User: How does this 90-residue minibinder sit on its target, a bacterial histidine kinase?

Target sequence, possibly a single domain: MLKKILIVDDSPVARLILKKCLPQDRDFTFLDAGNGQEGVEIFEKENPDLVFMDLTMPVMNGMQALEIIKKKNNNALVIVVTADIQSKSLMEVAKLGALMVLKKPPTQEKAEKAIRKAEEAFSERGSI

Starting binder: SKSRFVIKLYAEDSKGNVLYLELEYLLENGRNALVGIRSTKPIDPKIIEEHRRKVKGATRNEIFKSAIQFAKDIGVNDEDIEEFEFRLYQ

Modelled complex:
Amino acid sequence: MLKKILIVDDSPVARLILKKCLPQDRDFTFLDAGNGQEGVEIFEKENPDLVFMDLTMPVMNGMQALEIIKKKNNNALVIVVTADIQSKSLMEVAKLGALMVLKKPPTQEKAEKAIRKAEEAFSERGSI
Amino acid sequence: SKSRFVIKLYAEDSKGNVLYLELEYLLENGRNALVGIRSTKPIDPKIIEEHRRKVKGATRNEIFKSAIQFAKDIGVNDEDIEEFEFRLYQ
Repeated sequence: MLKKILIVDDSPVARLILKKCLPQDRDFTFLDAGNGQEGVEIFEKENPDLVFMDLTMPVMNGMQALEIIKKKNNNALVIVVTADIQSKSLMEVAKLGALMVLKKPPTQEKAEKAIRKAEEAFSERGSI
Repeated sequence: SKSRFVIKLYAEDSKGNVLYLELEYLLENGRNALVGIRSTKPIDPKIIEEHRRKVKGATRNEIFKSAIQFAKDIGVNDEDIEEFEFRLYQ
């Protein structure tokens, strides 16, 4: 069952907004990272079930972090959440193997749908 | 071995018009092909035929590029995209 969620975003307000949009009837444990490098370090240490990844961050951007995470675990579930969706970014995110891309700001409806998609993907890996 | 690759797109323009698009591909050792299209709006059959031709036997990366262009050809602007999902089913 999906429980440990890493949220990588350099805005504490954005991380809080996302957490409030996620289903409240789940027993989630949240991990926070303020940049891509911190996100990679927490991913390695904590092995979260799902990562929400912002693309535009200082120190290490989300595309770089996504690439590193997927190299370390090709089965890692990563949802990109970004203010600026562009076709070039979509191609690169898809090439790197993210599950989906959401436009900021999330709404409760979009976040609930994203969690259902992540839960489905997580269950398919765990039900072998 | 065979796998299915599914791309889903949800877009909403500034007027509130919504597009849901789903493209399904069969991935089978150089015989990759478009096998399904679902859309909430009508699509010009000529655009569908061109996409099917472009992705026949294409690599997964070429399919991604062609799928993005297909969305543009049917009128989806980058700023209107709200969700974009890519799933590989093995």

Expert: The binder's fourth strand pairs with the target's backbone at Leu99, Val101 and Lys103, flanked by salt bridges. The preceding loop meets target Ile85 to Ser87, and the binder's second helix lies against the target helix carrying Met91 and Ala94. All structures and outcomes here are computed, not measured, so every binding effect is a prediction.

User: Binder Tyr89, on the fourth strand, grazes target Glu124. Does Tyr89 to Lys strengthen binding?

Expert: No, predicted binding weakens. No reliable pose emerges, so contacts cannot explain why a charge complementary to that glutamate fails to help.

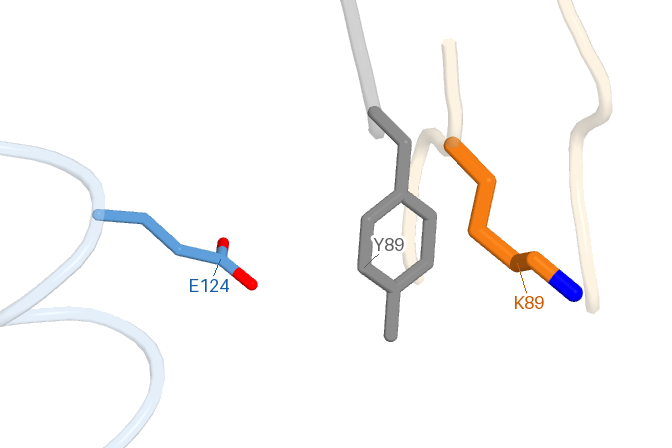
Tyr89 to Lys near target Glu124, with the old side chain gray, the new orange and target residues blue. Throughout, dashed lines are the polar contacts of just the one model drawn; the description keeps to bonds found in a majority of the models.

User: Binder Asp78, in the loop, touches target Gln86 and hydrogen-bonds to Ser87's backbone and side chain. Is binding preserved, improved or reduced following Asp78 to Gly?

Expert: Sharply reduced, in the prediction, with no dependable placement. Glycine probably removes an anchor and slackens the loop.

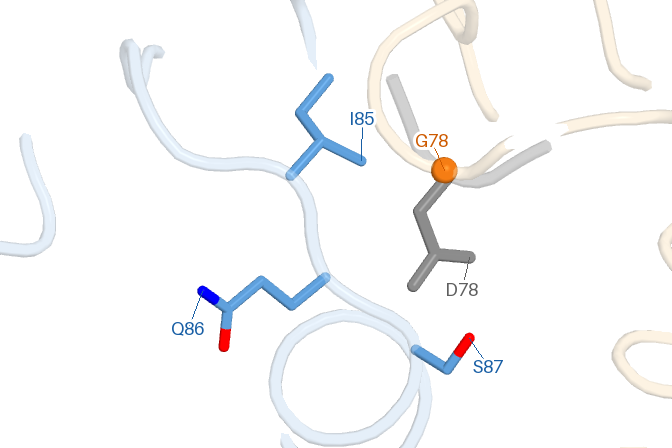
Asp78 to Gly beside target Ile85, Gln86 and Ser87.

User: Any benefit from Asp78 to Tyr at that same contact?

Expert: None, it's a predicted liability. The pose is uncertain, but a bulky ring presumably cannot reproduce the compact carboxylate's hydrogen bonds.

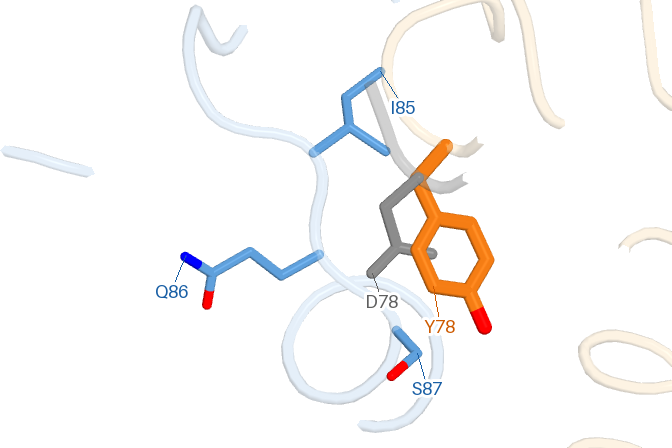
Asp78 to Tyr beside target Ile85, Gln86 and Ser87.

User: Binder Glu79's loop backbone bonds to target Lys103, while the strand's Phe86 nestles among target Val93, Ala94 and Ala98 through Val101. Would Glu79 to Tyr plus Phe86 to Tyr tighten or loosen the grip?

Expert: Loosen it greatly, as modelled, leaving no clear pose. Burying a hydroxyl in that greasy patch may be costly, though neither mutation is isolated.

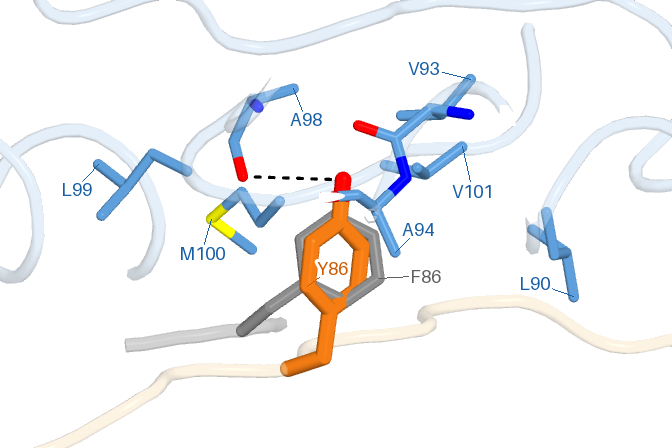
Phe86 to Tyr among target Val93, Ala94, Leu99 and Val101.

User: On the strand, binder Arg87 touches target Leu99 and forms salt bridges with Glu120 and Glu124. Does Arg87 to Lys, with nearby Tyr89 to Arg, bring stronger binding?

Expert: No, computed binding falls steeply, and placement is unresolved. Positive charge alone seems insufficient here, although either mutation could be responsible.

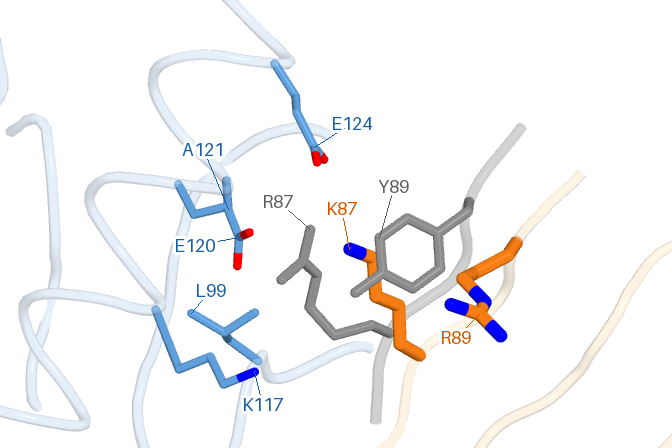
Arg87 to Lys and Tyr89 to Arg near target Glu120 and Glu124.

User: Binder Glu85, mid-strand, rests on target Met100 and pairs with Lys117. Does Glu85 to Ala preserve, improve or reduce binding?

Expert: It reduces predicted binding. No trustworthy pose results, plausibly because alanine gives up the salt bridge and most of the packing.

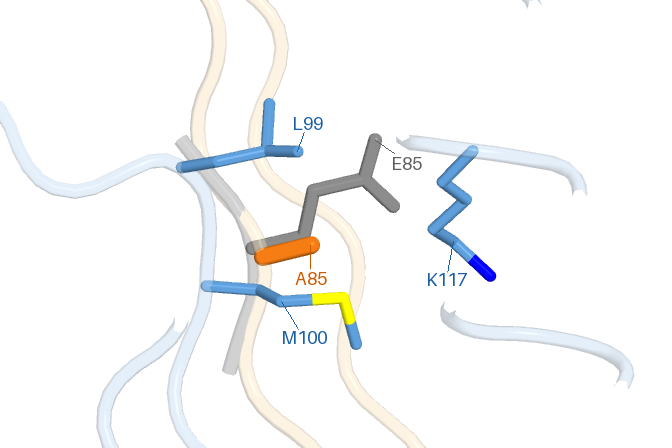
Glu85 to Ala near target Met100 and Lys117.

User: Binder Phe84, also on the strand, touches target Leu90 and bonds to Val101's backbone. Any benefit from Phe84 to Tyr, with the salt-bridging Arg87 to Met?

Expert: None, a large loss is predicted, without a settled pose. Added polarity beside the leucine, lost salt bridges, or both could explain it.

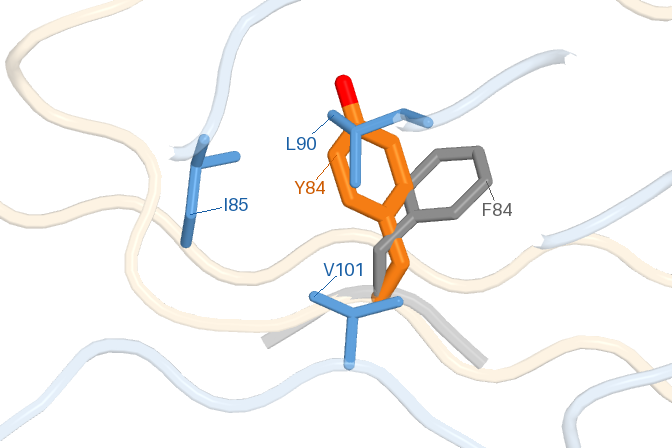
Phe84 to Tyr near target Ile85, Leu90 and Val101.

User: Binder Ile68, in the second helix, contacts target Ser87 and Met91. Would Ile68 to Met tighten or loosen the grip?

Expert: Neither, likely: predicted binding is about level. Methionine touches only target Ser87, which loses its hydrogen bond from binder Lys72, suggesting some tolerance here. The start remains the running best.

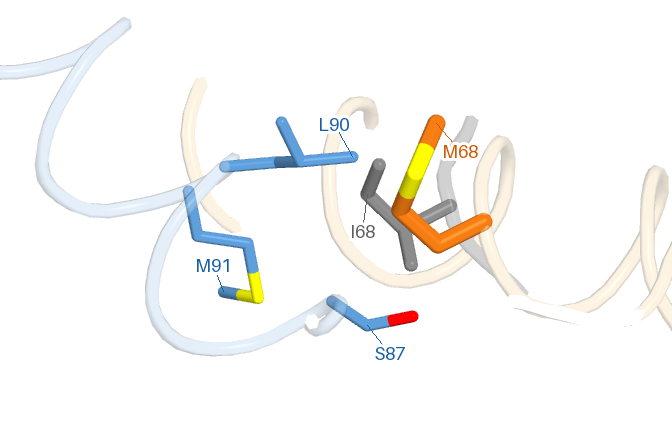
Ile68 to Met near target Ser87, Leu90 and Met91.

User: Does binder Glu85 to Arg, replacing the partner of target Lys117, strengthen binding?

Expert: No, predicted binding is far weaker, with no reliable pose. This exceeds alanine's penalty, consistent with attraction turning into repulsion.

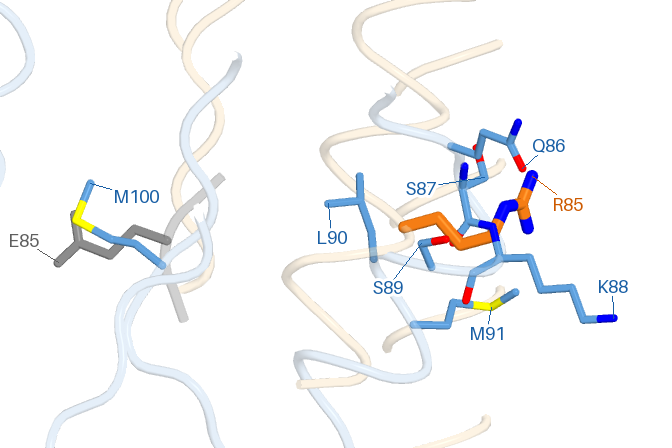
Glu85 to Arg, overlaid on the earlier pose, with target Gln86 through Met91 and Met100.

User: Is binding preserved, improved or reduced by binder Phe84 to Met, against target Leu90?

Expert: Improved, the predictions say. Methionine keeps that packing and the backbone bond. Binder Asn61 gains contact with target Lys95, while binder Phe86 loses target Ala98. A flexible hydrophobic chain may let the surfaces settle better. This mutant becomes the running best.

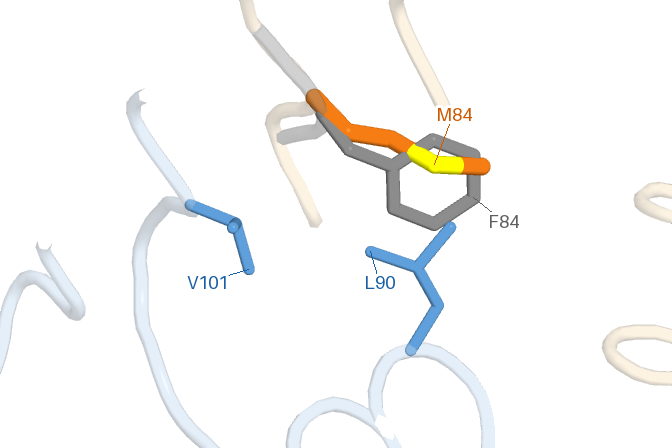
Phe84 to Met beside target Leu90 and Val101.

User: Binder Glu83, on the strand, touches target Leu102 and pairs with Lys113. Any benefit from Glu83 to Lys?

Expert: None, it's a severe predicted liability. Placement becomes uncertain, probably because a positive charge now faces a lysine-rich surface.

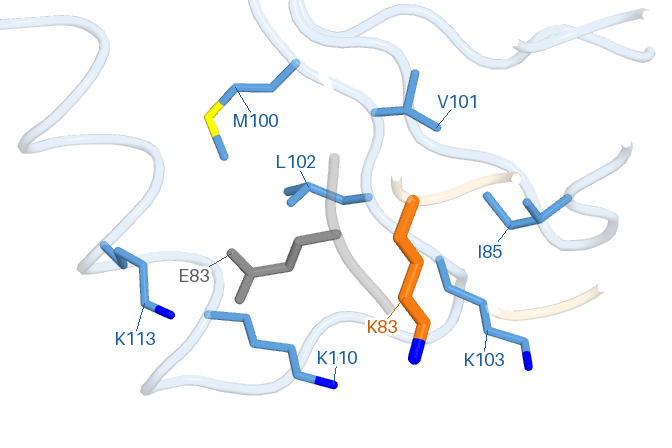
Glu83 to Lys, overlaid on the earlier pose, near target Leu102, Lys110 and Lys113.

User: Binder Phe86 now contacts target Ala94 and Val101 and bonds to Leu99's backbone. Would Phe86 to Val tighten or loosen the grip?

Expert: Loosen it, as modelled. Valine keeps only the backbone bond and seems too short to fill the patch. Binder Met84 and Arg87 pick up target Val101 and Ala121 respectively, apparently without compensating.

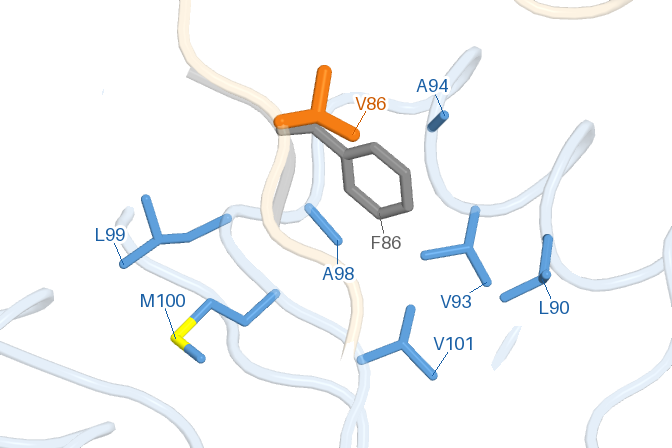
Phe86 to Val near target Ala94, Leu99 and Val101.

User: Binder Phe64, in the second helix, leans on target Ala94. Does Phe64 to Ile bring stronger binding than the running best?

Expert: Yes, stronger binding is predicted. Isoleucine reaches target Met91, Ala94 and Lys95, so its branched shape may fit this helix better. Binder Arg87 trades target Leu99 for Ala121, binder Tyr89 settles against target Glu124, and binder Phe86 loses target Val101. Ile64 joins Met84 in the running best.

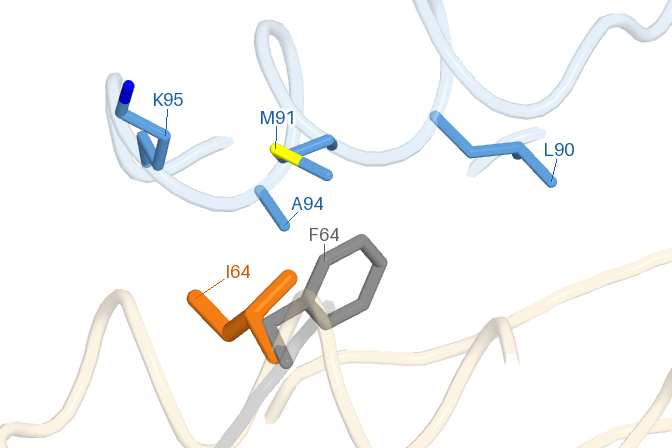
Phe64 to Ile near target Met91, Ala94 and Lys95.

User: Binder Arg87 now lies against target Glu120 and Ala121, bridging to Glu120 and Glu124. Does Arg87 to Lys alone preserve, improve or reduce binding?

Expert: It reduces computed binding. Both salt bridges survive, but the packing here goes, as does binder Tyr89's. Although binder Glu82 gains packing against target Lys103, arginine's broad, flat tip appears to matter more.

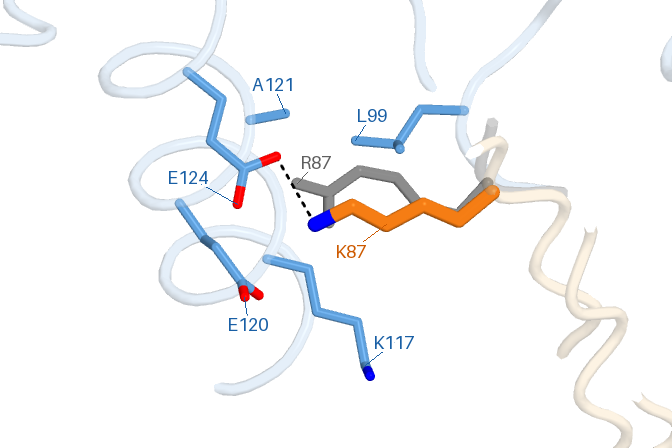
Arg87 to Lys near target Glu120, Ala121 and Glu124.

User: Binder Asn61, in the second helix, touches target Lys95, and binder Phe86 touches target Ala94. Any benefit from Asn61 to Gln plus Phe86 to Met?

Expert: None, predicted binding drops heavily and no clear pose remains. Losing the ring may hurt, as with valine, but the glutamine's share is unknown.

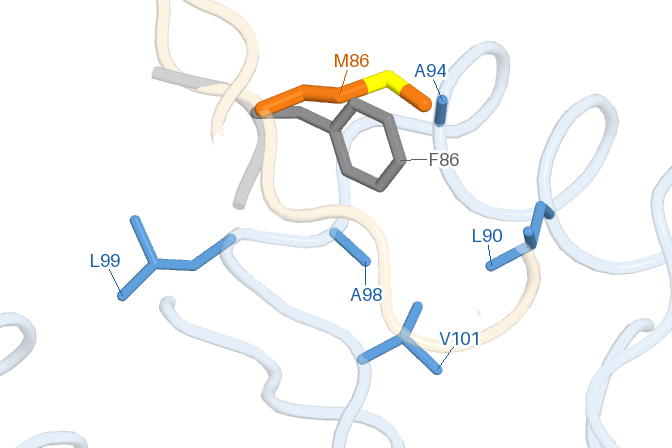
Phe86 to Met, overlaid on the earlier pose, near target Ala94, Leu99 and Val101.

User: With binder Tyr89 now resting on target Glu124, would Tyr89 to Asn tighten or loosen the grip?

Expert: Loosen it greatly, by prediction, with placement unresolved. Together with the lysine mutant, this suggests that the ring supplies useful packing or supports the strand.

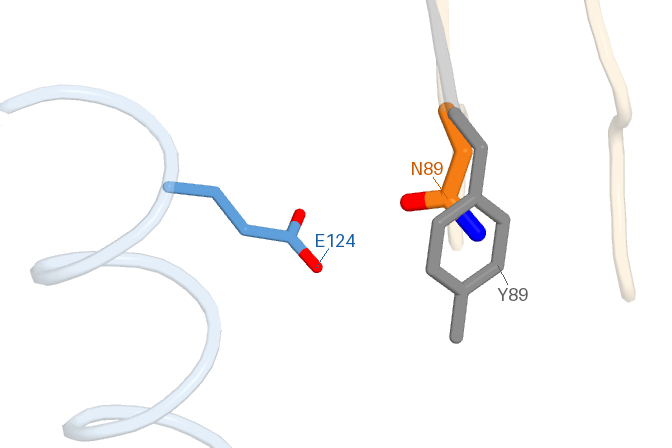
Tyr89 to Asn, overlaid on the earlier pose, near target Glu124.

User: Binder Lys8, on the first strand, sits near the like-charged target Lys117. Does Lys8 to Gln, with the salt-bridging Arg87 to Leu, strengthen binding?

Expert: No, modelled binding is much weaker. The binder sits differently, its Gln8 brushing target Ile85, Ser87 and Leu90 and its Leu87 holding no lasting contact. Lost salt bridges may drive the shift, though neither mutation is isolated.

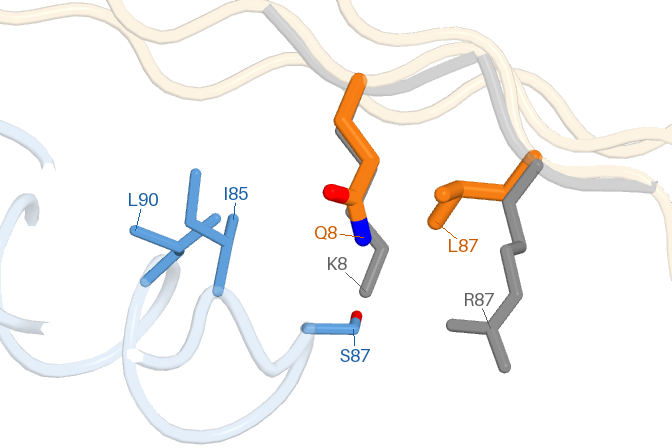
Arg87 to Leu and Lys8 to Gln, with the old binder overlaid on the new pose, and target Ile85, Ser87 and Leu90.

User: Is binding preserved, improved or reduced by binder Lys8 to Leu, removing that charge near target Lys117?

Expert: Reduced, in the prediction. Leucine only skims that lysine, and the contacts don't explain the loss.

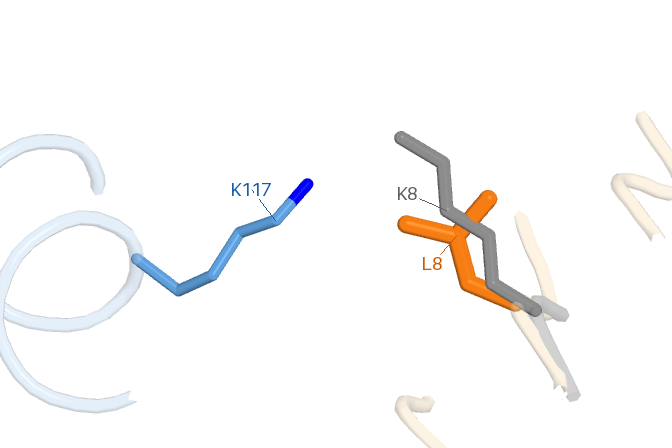
Lys8 to Leu near target Lys117.

User: Binder Lys65, in the second helix, touches target Met91. Any benefit from Lys65 to Glu, together with Lys8 to Arg beside target Lys117?

Expert: Yes, a predicted benefit, and both are carried forward. Binder Glu65 packs against target Lys95 and forms a salt bridge with it, while binder Ile64 loses target Met91. Binder Arg8 still faces a like charge. The new bridge is a plausible cause, but the two effects cannot be separated.

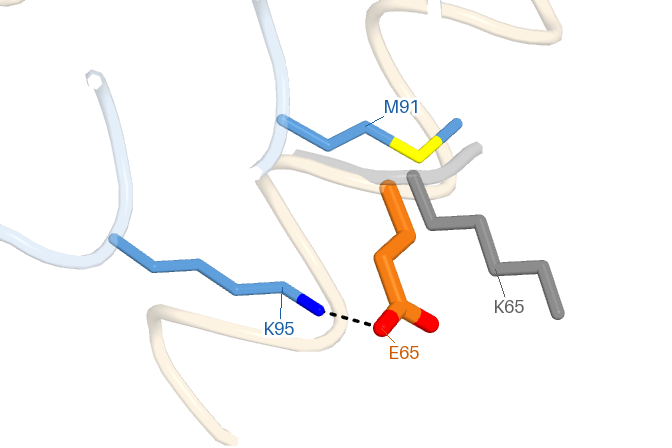
Lys65 to Glu near target Met91 and Lys95.

User: Which design is best overall?

Expert: The one combining Lys8 to Arg, Phe64 to Ile, Lys65 to Glu and Phe84 to Met. Its predicted binding is far better than the start's, with a confidently modelled interface.

Its sequence: SKSRFVIRLYAEDSKGNVLYLELEYLLENGRNALVGIRSTKPIDPKIIEEHRRKVKGATRNEIIESAIQFAKDIGVNDEDIEEMEFRLYQ

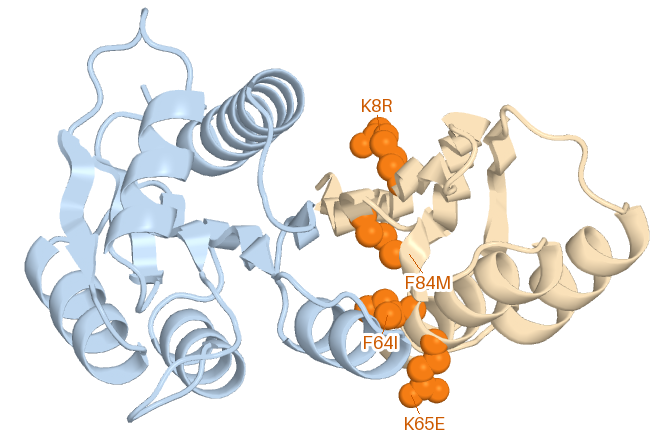
The final complex, target pale blue and binder pale orange, with side chains that differ from the start as orange spheres.

User: What does this target want from a binder?

Expert: The predictions favor a paired strand with matching charges: binder Glu82, Glu83 and Glu85 facing target Lys103, Lys110, Lys113 and Lys117, and binder Arg87 against target Glu120. For packing, they favor binder Met84 on target Leu90, binder Phe86 on target Ala94, and a retained tyrosine at binder position 89. In the loop, they favor binder Asp78 hydrogen-bonded to target Ser87. On the helix, they favor branched, hydrophobic binder Ile64 and possibly acidic Glu65, both beside target Lys95.

In the binder, they argue against reversing the charges at 83 or 85, replacing Asp78, shrinking Phe86 or Tyr89, treating lysine as equal to Arg87, or assuming that removing the positive charge at 8 will help.